# A nanobody against an archaeal TATA-box-binding protein

The target, TATA-box-binding protein from a Euryarchaeota archaeon (possibly a single domain): MSDEGLKSENGEMLAEFSLGKAVLLELANERFNDINLDNNINALRIDAKRHECRIILFSNGKGIVLGQKSRKVIELAVSYWKNLLEKEGTLA

The starting nanobody: QVQLVESGGGLVQPGGSLRLSCAASGFIFSLGLMNWYRQVPGQGLEWVTSIDPDGATYYADSVKGRFTVSRDNPKSTVSLQMNSLKPEDTGVYYCMAYDLPGELNKHWGQGTQVTVSS

A model of the two together, with the target as the first chain:
């Protein structure tokens, strides 16, 4: 957790993050309506409506947040989705 | 090996326009998340714009409405049309690619200088 914190070079529209755990992409896609597996890039596209952003999340647990201006809101979005994914057993 | 080569920089007066281009090779370009960053004097590296594999575009507030990013997948190029340029846009512009499928590998070009000065 602490060694895989949210990273943003400009702090506004594109932020990198790591969950620190692998992601079971097919299971996550099955468990969540706001998640779609994009087979072309082998990543989840998450419509993070609660935090007004989009997330692209890869099986190695790394991802990108797009469409949000606030670093604090980005951090909340990542934490929110990490918690949900963990509770549904989709993180390894 | 991944190569990104930027071009199109130069000296331009305020209010002018420039079009930057980034020629990419060494990865599946149509699956890349393509980005422009800039190094502005006195500031750190600043994200400017992104265009993802499905064609969605994202812009920093400072360039929204003035800059347009586009991609040409058959030619493996991403372009940045910069209009209504301001002295604050002066900097070295870098193309960056996330080589997406299954990973998040980052590749940088060498940069092209943009100078906006009267």
């Amino acid at each position: 957790m602490s060694d895989e914190g949210l990273k943003s070079e400009n702090g506004e529209m594109l932020a990198e993050f790591s969950l620190g755990k692998a992601v079971l992409l097919e299971l996550a896609n099955e468990r969540f309506n706001d998640i779609n597996l994009d087979n072309n890039i082998n990543a989840l596209r998450i419509d993070a409506k609660r935090h007004e952003c989009r997330i692209i999340l890869f099986s190695n647990g790394k991802g990108i947040v797009l469409g949000q201006k606030s670093r604090k809101v980005i951090e909340l979005a990542v934490s929110y989705w990490k918690n949900l994914l963990e509770k549904e057993g989709t993180l390894a | 090996q991944v190569q990104l080569v930027e071009s199109g920089g130069g000296l331009v007066q305020p209010g002018g326009s420039l079009r930057l281009s980034c020629a990419a090779s060494g990865f599946i370009f149509s699956l890349g998340l393509m980005n422009w960053y800039r190094q502005v004097p006195g500031q750190g590296l600043e994200w400017v714009t992104s265009i993802d594999p499905d064609g969605a575009t994202y812009y920093a507030d400072s360039v929204k409405g003035r800059f347009t990013v586009s991609r040409d997948n058959p030619k493996s190029t991403v372009s940045l049309q910069m209009n209504s340029l301001k002295p604050e846009d002066t900097g070295v512009y870098y193309c960056m690619a996330y080589d997406l499928p299954g990973e998040l590998n980052k590749h940088w070009g060498q940069g092209t200088q943009v100078t906006v000065s009267s």

The site is a face of target β-strands and adjoining loops, with hydrophobic Leu14, Ile41, Phe58, Ile64 and Leu66 among charged Glu16, Arg45, Arg54 and Lys69. The binder meets it with all three CDRs and part of its framework. Every structure and outcome here is computed, not measured.

Numbering runs sequentially along each chain, not by an antibody scheme. Each mutant is made from, and compared with, the best design so far, called the parent.

## CDR3 and the base of CDR1

The first replacement is Lys106Asn, at a CDR3 lysine that forms a salt bridge with target Glu16. The mutant ranks about level with the parent and is not kept. The pose shifts, Asn106 only grazes Glu16, and binder Glu103 settles against target Phe58. Either the bridge matters little or the new packing offsets its loss.

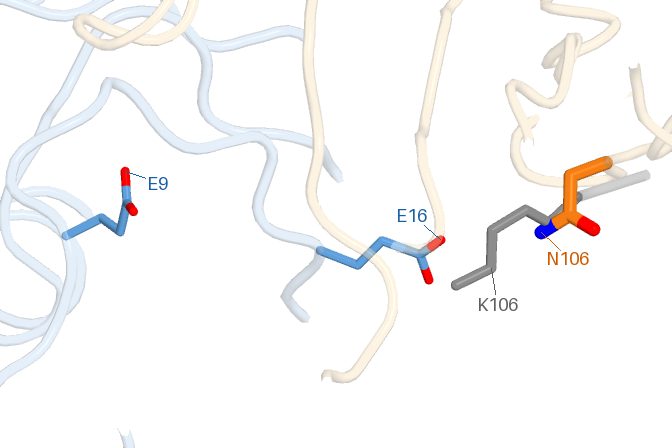
Lys106Asn near target Glu9 and Glu16, with the old side chain gray, the new one orange and target residues blue. Throughout, dashed lines are the polar contacts of just the one model drawn; the text counts only contacts that most of the models share.

Leu33Asp changes a CDR1 leucine that lightly touches target Ile64. It ranks far worse and is dropped. No reliable pose emerges, so there are no new contacts to read, but a carboxylate is probably costly beside these hydrophobic side chains.

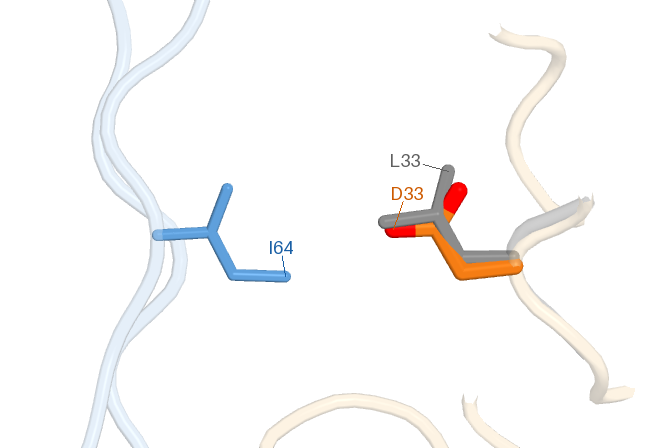
Leu33Asp, laid onto the parent's pose, with target Ile64.

Glu103Gln and Asn105Glu come together in CDR3. Glu103 brushes target Phe58 and Asn60, while Asn105 has no lasting contact. The pair ranks better and becomes the parent. Gln103 packs against Phe58 and hydrogen-bonds to Asn60, and Glu105 stays clear of the target. A neutral amide may suit the aromatic neighbour better than a charge does, though the two replacements cannot be separated.

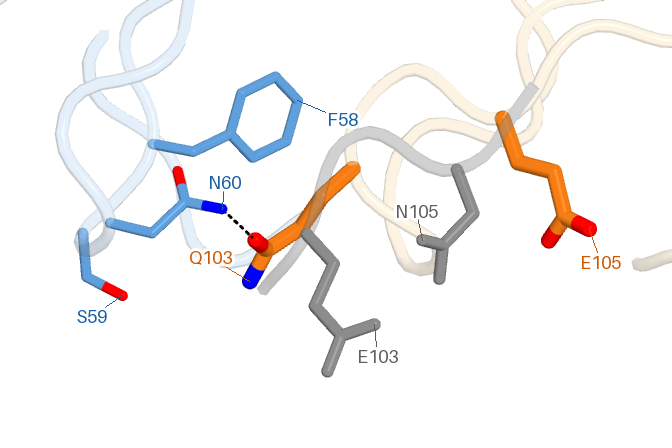
Glu103Gln and Asn105Glu, with target Phe58, Ser59 and Asn60.

Gly102Arg adds a long side chain where this parent makes no steady contact. The ranking improves, and the arginine is carried forward. It makes no steady contact either. Binder Leu104 gains packing on target Glu16, while binder Asp54 and Asp61 lose their salt bridges to target Arg45 and Lys69. The contacts do not explain the gain; replacing a flexible glycine might steady the loop.

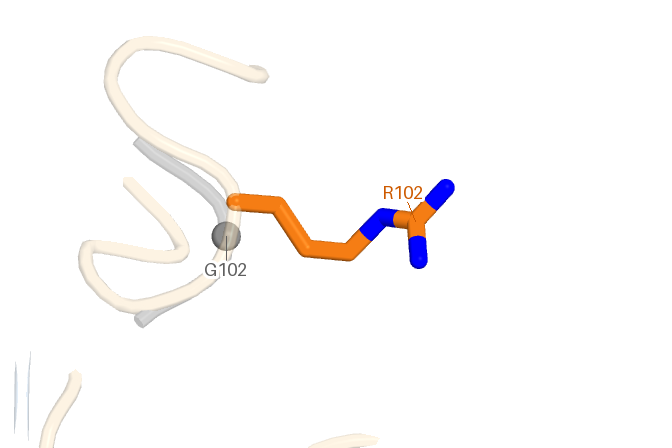
Gly102Arg, with no target residue close enough to draw.

## The hydrophobic strands and their rim

Leu33Ile moves the branch point of a side chain that grazes target Ile64 and Leu66. This mutant ranks worse and is set aside. Ile33 packs on target Leu14 in a shifted pose, where binder Trp47 loses target Glu12 and Leu14 and binder Asp52 loses its salt bridge to target Arg45. The cost may lie in that shift more than in isoleucine itself.

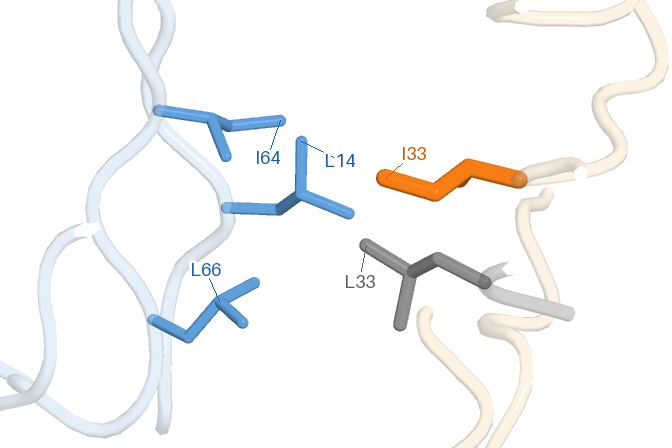
Leu33Ile with target Leu14, Ile64 and Leu66.

Asp52Leu and Gln103Val replace CDR2's salt-bridge partner for target Arg45 and the glutamine that contacts target Phe58 and Asn60. Together they rank worse, and the parent stays. Leu52 reaches target Leu66 and Val103 still lies against Phe58, but neither can make the old polar bond. Binder Asp54 takes over Arg45, apparently without making up the difference.

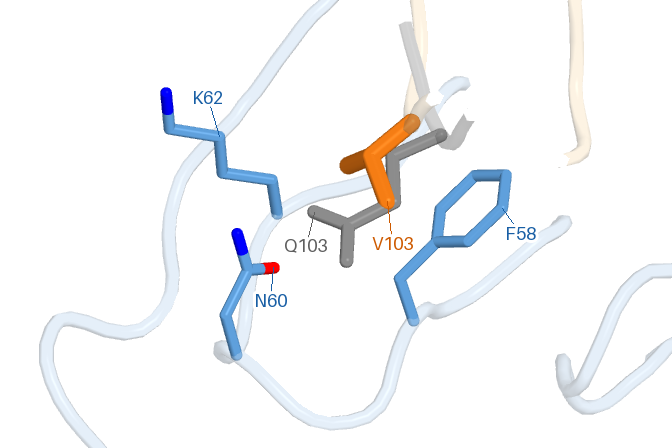
Gln103Val with target Phe58, Asn60 and Lys62.

Leu33Phe is paired with Tyr59Trp. Leu33 skims target Ile64 and Leu66, and binder Tyr59 makes a backbone hydrogen bond to target Glu12. The result ranks far worse, so neither is kept. Phe33 packs on target Leu14, Ile64 and Leu66, but the pose moves, Trp59 merely brushes target Met13, and the bridge from binder Asp52 to target Arg45 breaks. One or both larger rings may push the binder out of register.

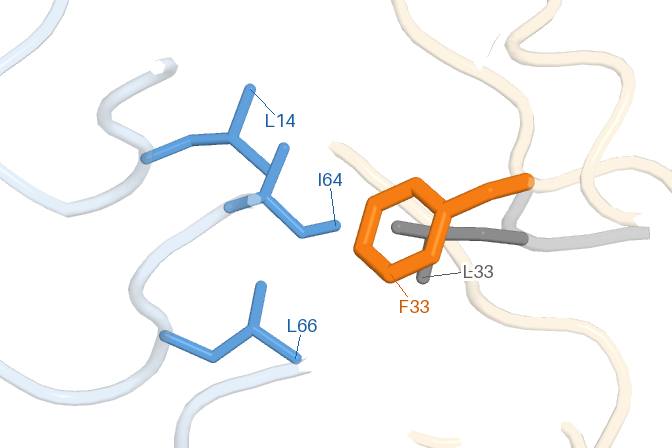
Leu33Phe with target Leu14, Ile64 and Leu66.

Pro101Leu replaces a CDR3 proline resting on target Ile41. It ranks better and gives the new parent. Leu101 only skims target Asn40 and Ile41, but the binder repositions. Its Tyr37 now hydrogen-bonds to target Glu12, its Trp47 meets target Gly11, and its Ser50 packs on target Leu14, while its Asp52 lets go of target Arg45. Freeing the backbone from the proline ring plausibly allows this seating.

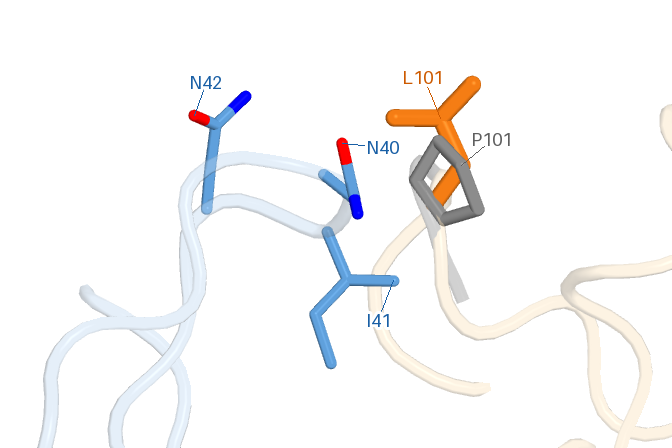
Pro101Leu with target Asn40, Ile41 and Asn42.

## CDR2 and the surrounding loops

Asp52Leu is now tried alone, in a parent where the aspartate has no steady contact. It ranks far worse and is discarded. Leu52 again packs on target Leu66, while binder Tyr37 loses target Glu12 and binder Leu100 loses target Ile56. Even without a stable bridge, an acid may complement the nearby target arginines in a way leucine cannot.

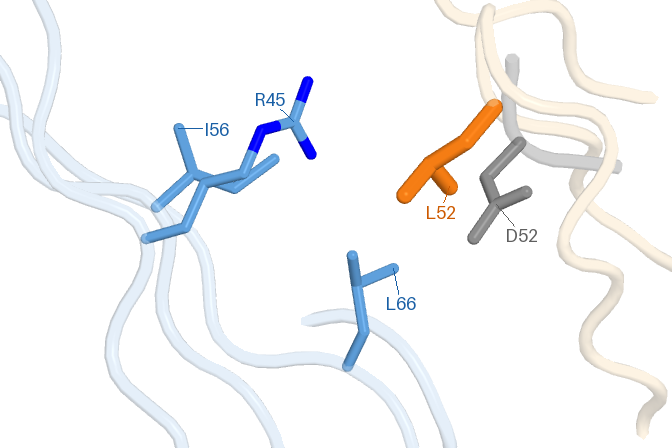
Asp52Leu with target Arg45, Ile56 and Leu66.

The next mutant combines Asp52Leu, at that same unpaired aspartate, with Gln103Glu, at the glutamine touching target Phe58 and Asn60. This too ranks far worse, leaving the parent unchanged. Leu52 contacts target Leu66, and Glu103 keeps the Asn60 hydrogen bond but not the Phe58 packing. Binder Tyr37 and Ser50 lose their new contacts. Since Asp52Leu alone does comparable harm, the glutamate's share is unclear.

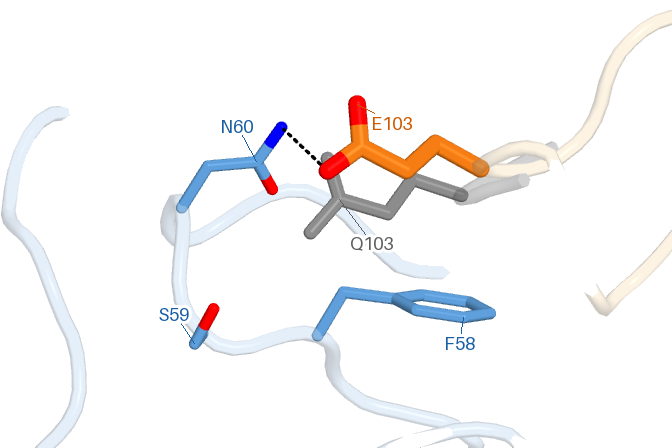
Gln103Glu with target Phe58, Ser59 and Asn60.

Leu33Ile returns on this parent, where the leucine still lightly touches target Ile64 and Leu66. The ranking is essentially unchanged, and leucine stays. Ile33 packs on Ile64, and binder Tyr58 gains target Leu14. Unlike before, the pose holds, which suggests that tolerance for isoleucine depends on how the rest of the binder sits.

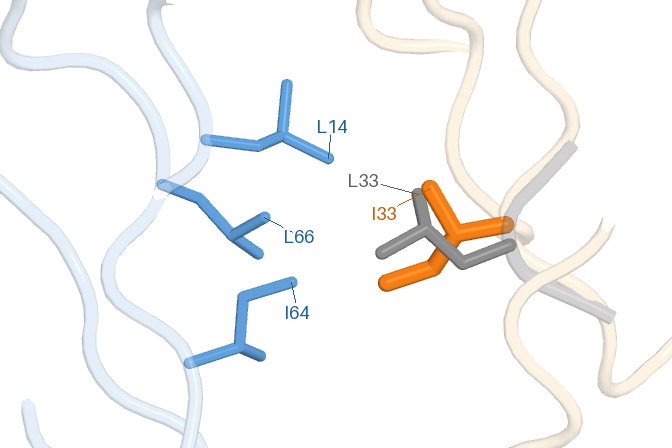
Leu33Ile in the Leu101 background, with target Leu14, Ile64 and Leu66.

Ile28Thr puts a smaller, polar residue at a CDR1 position with no steady target contact. The mutant ranks far worse and is not adopted. Thr28 makes no steady contact either, yet binder Tyr37, Ser50 and Tyr58 lose target Glu12, Leu14 and Met13, respectively. No direct contact accounts for this; Ile28 may help shape its loop.

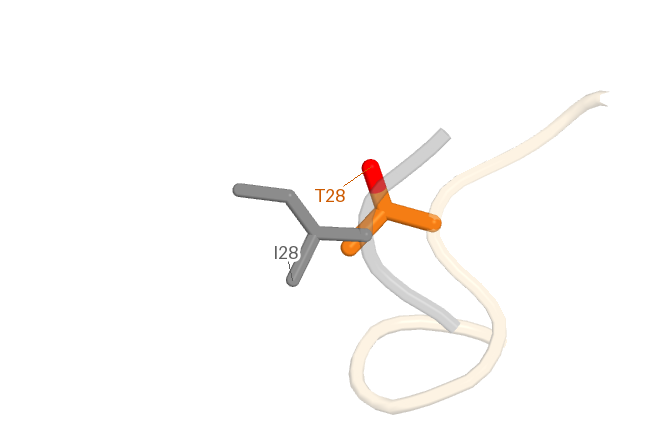
Ile28Thr, with no target residue within drawing range.

Leu101Met swaps the leucine that skims target Asn40 and Ile41 for an unbranched chain. It ranks far worse, and Leu101 remains. Methionine touches the same residues just as lightly, but the pose shifts, parting binder Tyr37 from target Glu12 and binder Trp47 from target Gly11 and Met13. Removing proline is evidently not enough, and leucine's shape may help set the binder's angle.

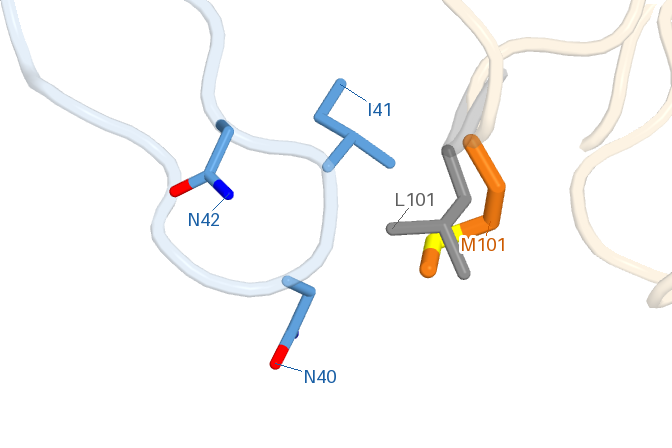
Leu101Met with target Asn40, Ile41 and Asn42.

Pro53Tyr, Tyr59Val and Gln103Tyr arrive together. In the parent, Pro53 has no steady contact, Tyr59 brushes target Met13, and Gln103 engages target Phe58 and Asn60. The triple mutant ranks better and becomes the parent. Tyr53 hydrogen-bonds to target Asp38 and packs on target Ile41, while Val59 still only brushes Met13. Tyr103 lies against Phe58 and Asn60 and makes a backbone hydrogen bond to target Lys62. Binder Asp52 and Asp54 form salt bridges with target Arg45 and Arg54. The tyrosines plausibly help by covering nonpolar surface at polar edges, but no single replacement can be credited.

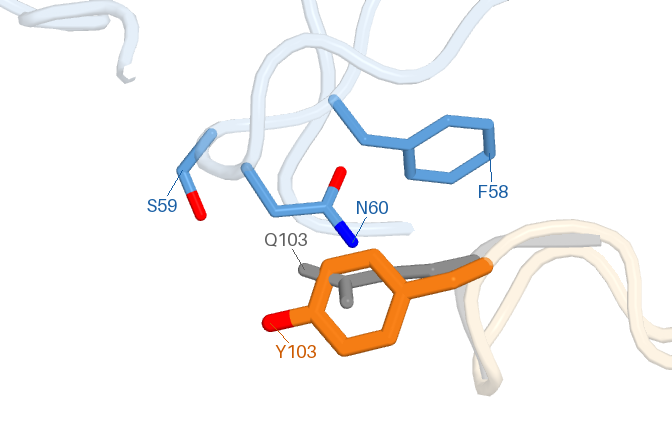
Gln103Tyr with target Phe58, Ser59 and Asn60.

Tyr58Met replaces a binder ring that packs on target Met13, Leu66 and Gly67 and hydrogen-bonds to target Arg54. The mutant ranks worse, so tyrosine stays. Met58 keeps only Leu66, and the links from binder Asp54 to target Arg54 and from binder Tyr37 to target Glu12 disappear. Methionine probably lacks both the breadth and the hydroxyl this spot favors.

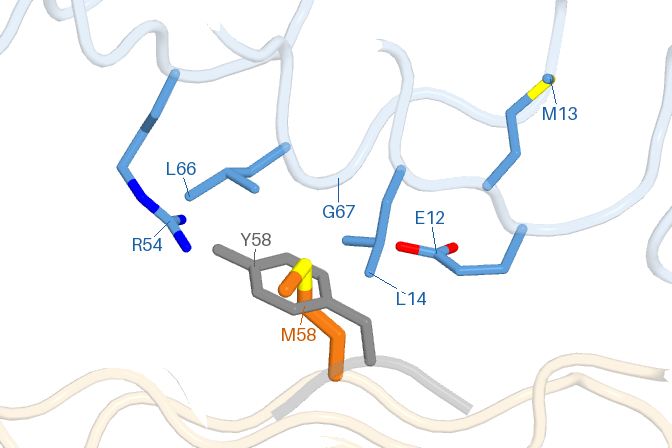
Tyr58Met with target Glu12, Met13, Leu14, Arg54, Leu66 and Gly67.

Ser50Tyr, Asp54Tyr and Leu104Arg change a serine on target Leu14, an aspartate paired with target Arg54, and a leucine nestled against target Phe58, Lys62, Gly63 and Ile64. The combination ranks far worse and is dropped. Tyr50 packs on target Met13 and Leu66 and hydrogen-bonds to the target's Gly67 backbone, while Tyr54 meets target Arg45 but cannot form a salt bridge. Arg104 loses Gly63 and Ile64 and brings its positive charge close to Lys62, and binder Tyr103 loses its packing. Repulsion and the missing bridge are likely costs, though neither is isolated.

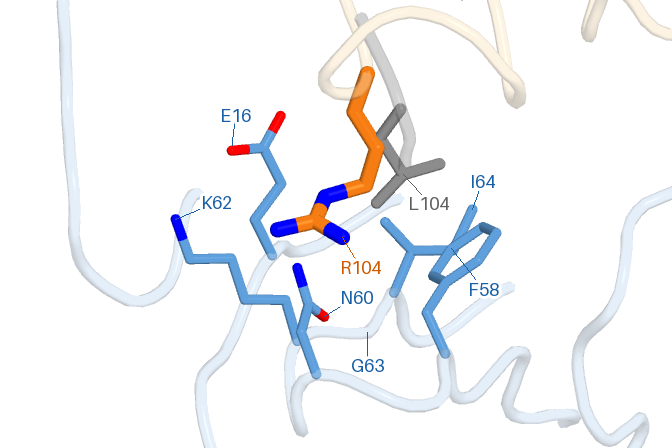
Leu104Arg with target Glu16, Phe58, Asn60, Lys62, Gly63 and Ile64.

## The whole interface

The best design carries Pro53Tyr, Tyr59Val, Pro101Leu, Gly102Arg, Glu103Tyr and Asn105Glu. It ranks far better than the start, and its predicted interface is confident.

Its sequence: QVQLVESGGGLVQPGGSLRLSCAASGFIFSLGLMNWYRQVPGQGLEWVTSIDYDGATYVADSVKGRFTVSRDNPKSTVSLQMNSLKPEDTGVYYCMAYDLLRYLEKHWGQGTQVTVSS

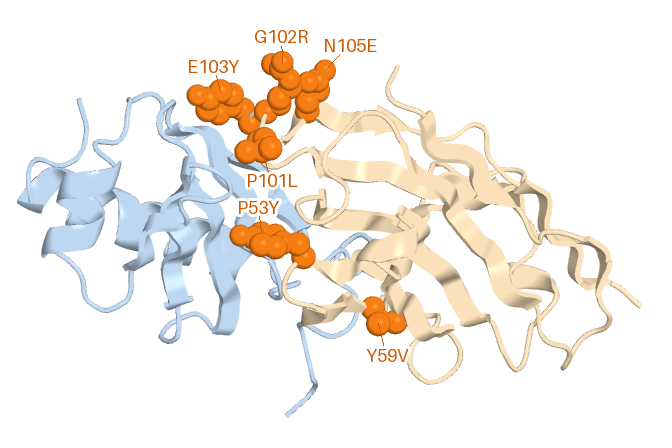
The final complex, with the target pale blue, the binder pale orange and side chains that differ from the start as orange spheres.

The predictions favor hydrophobic cover for the target's Ile41, Ile56, Phe58 and Ile64, supplied by binder Tyr98, Leu100 and Leu104, with binder Trp47 and Ser50 over target Leu14. Tyrosines suit the edges, where packing and hydrogen bonding meet: binder Tyr37 at target Glu12, Tyr53 at target Asp38, Tyr58 at target Arg54, and Tyr103 near target Phe58 and Lys62. Acids at binder positions 52 and 54 complement target Arg45 and Arg54, whereas the bridge from binder Lys106 to target Glu16 appears dispensable in the starting design.

The predictions also favor a moderate aliphatic side chain at binder position 33, leucine at 101, and Ile28 and Arg102 despite their lack of direct contact. They argue against aspartate at 33 and leucine at 52 and, less certainly, against a bulky ring at 33 or a positive charge beside target Lys62. Added packing is not favored when it comes at the expense of the pose or the surrounding polar contacts.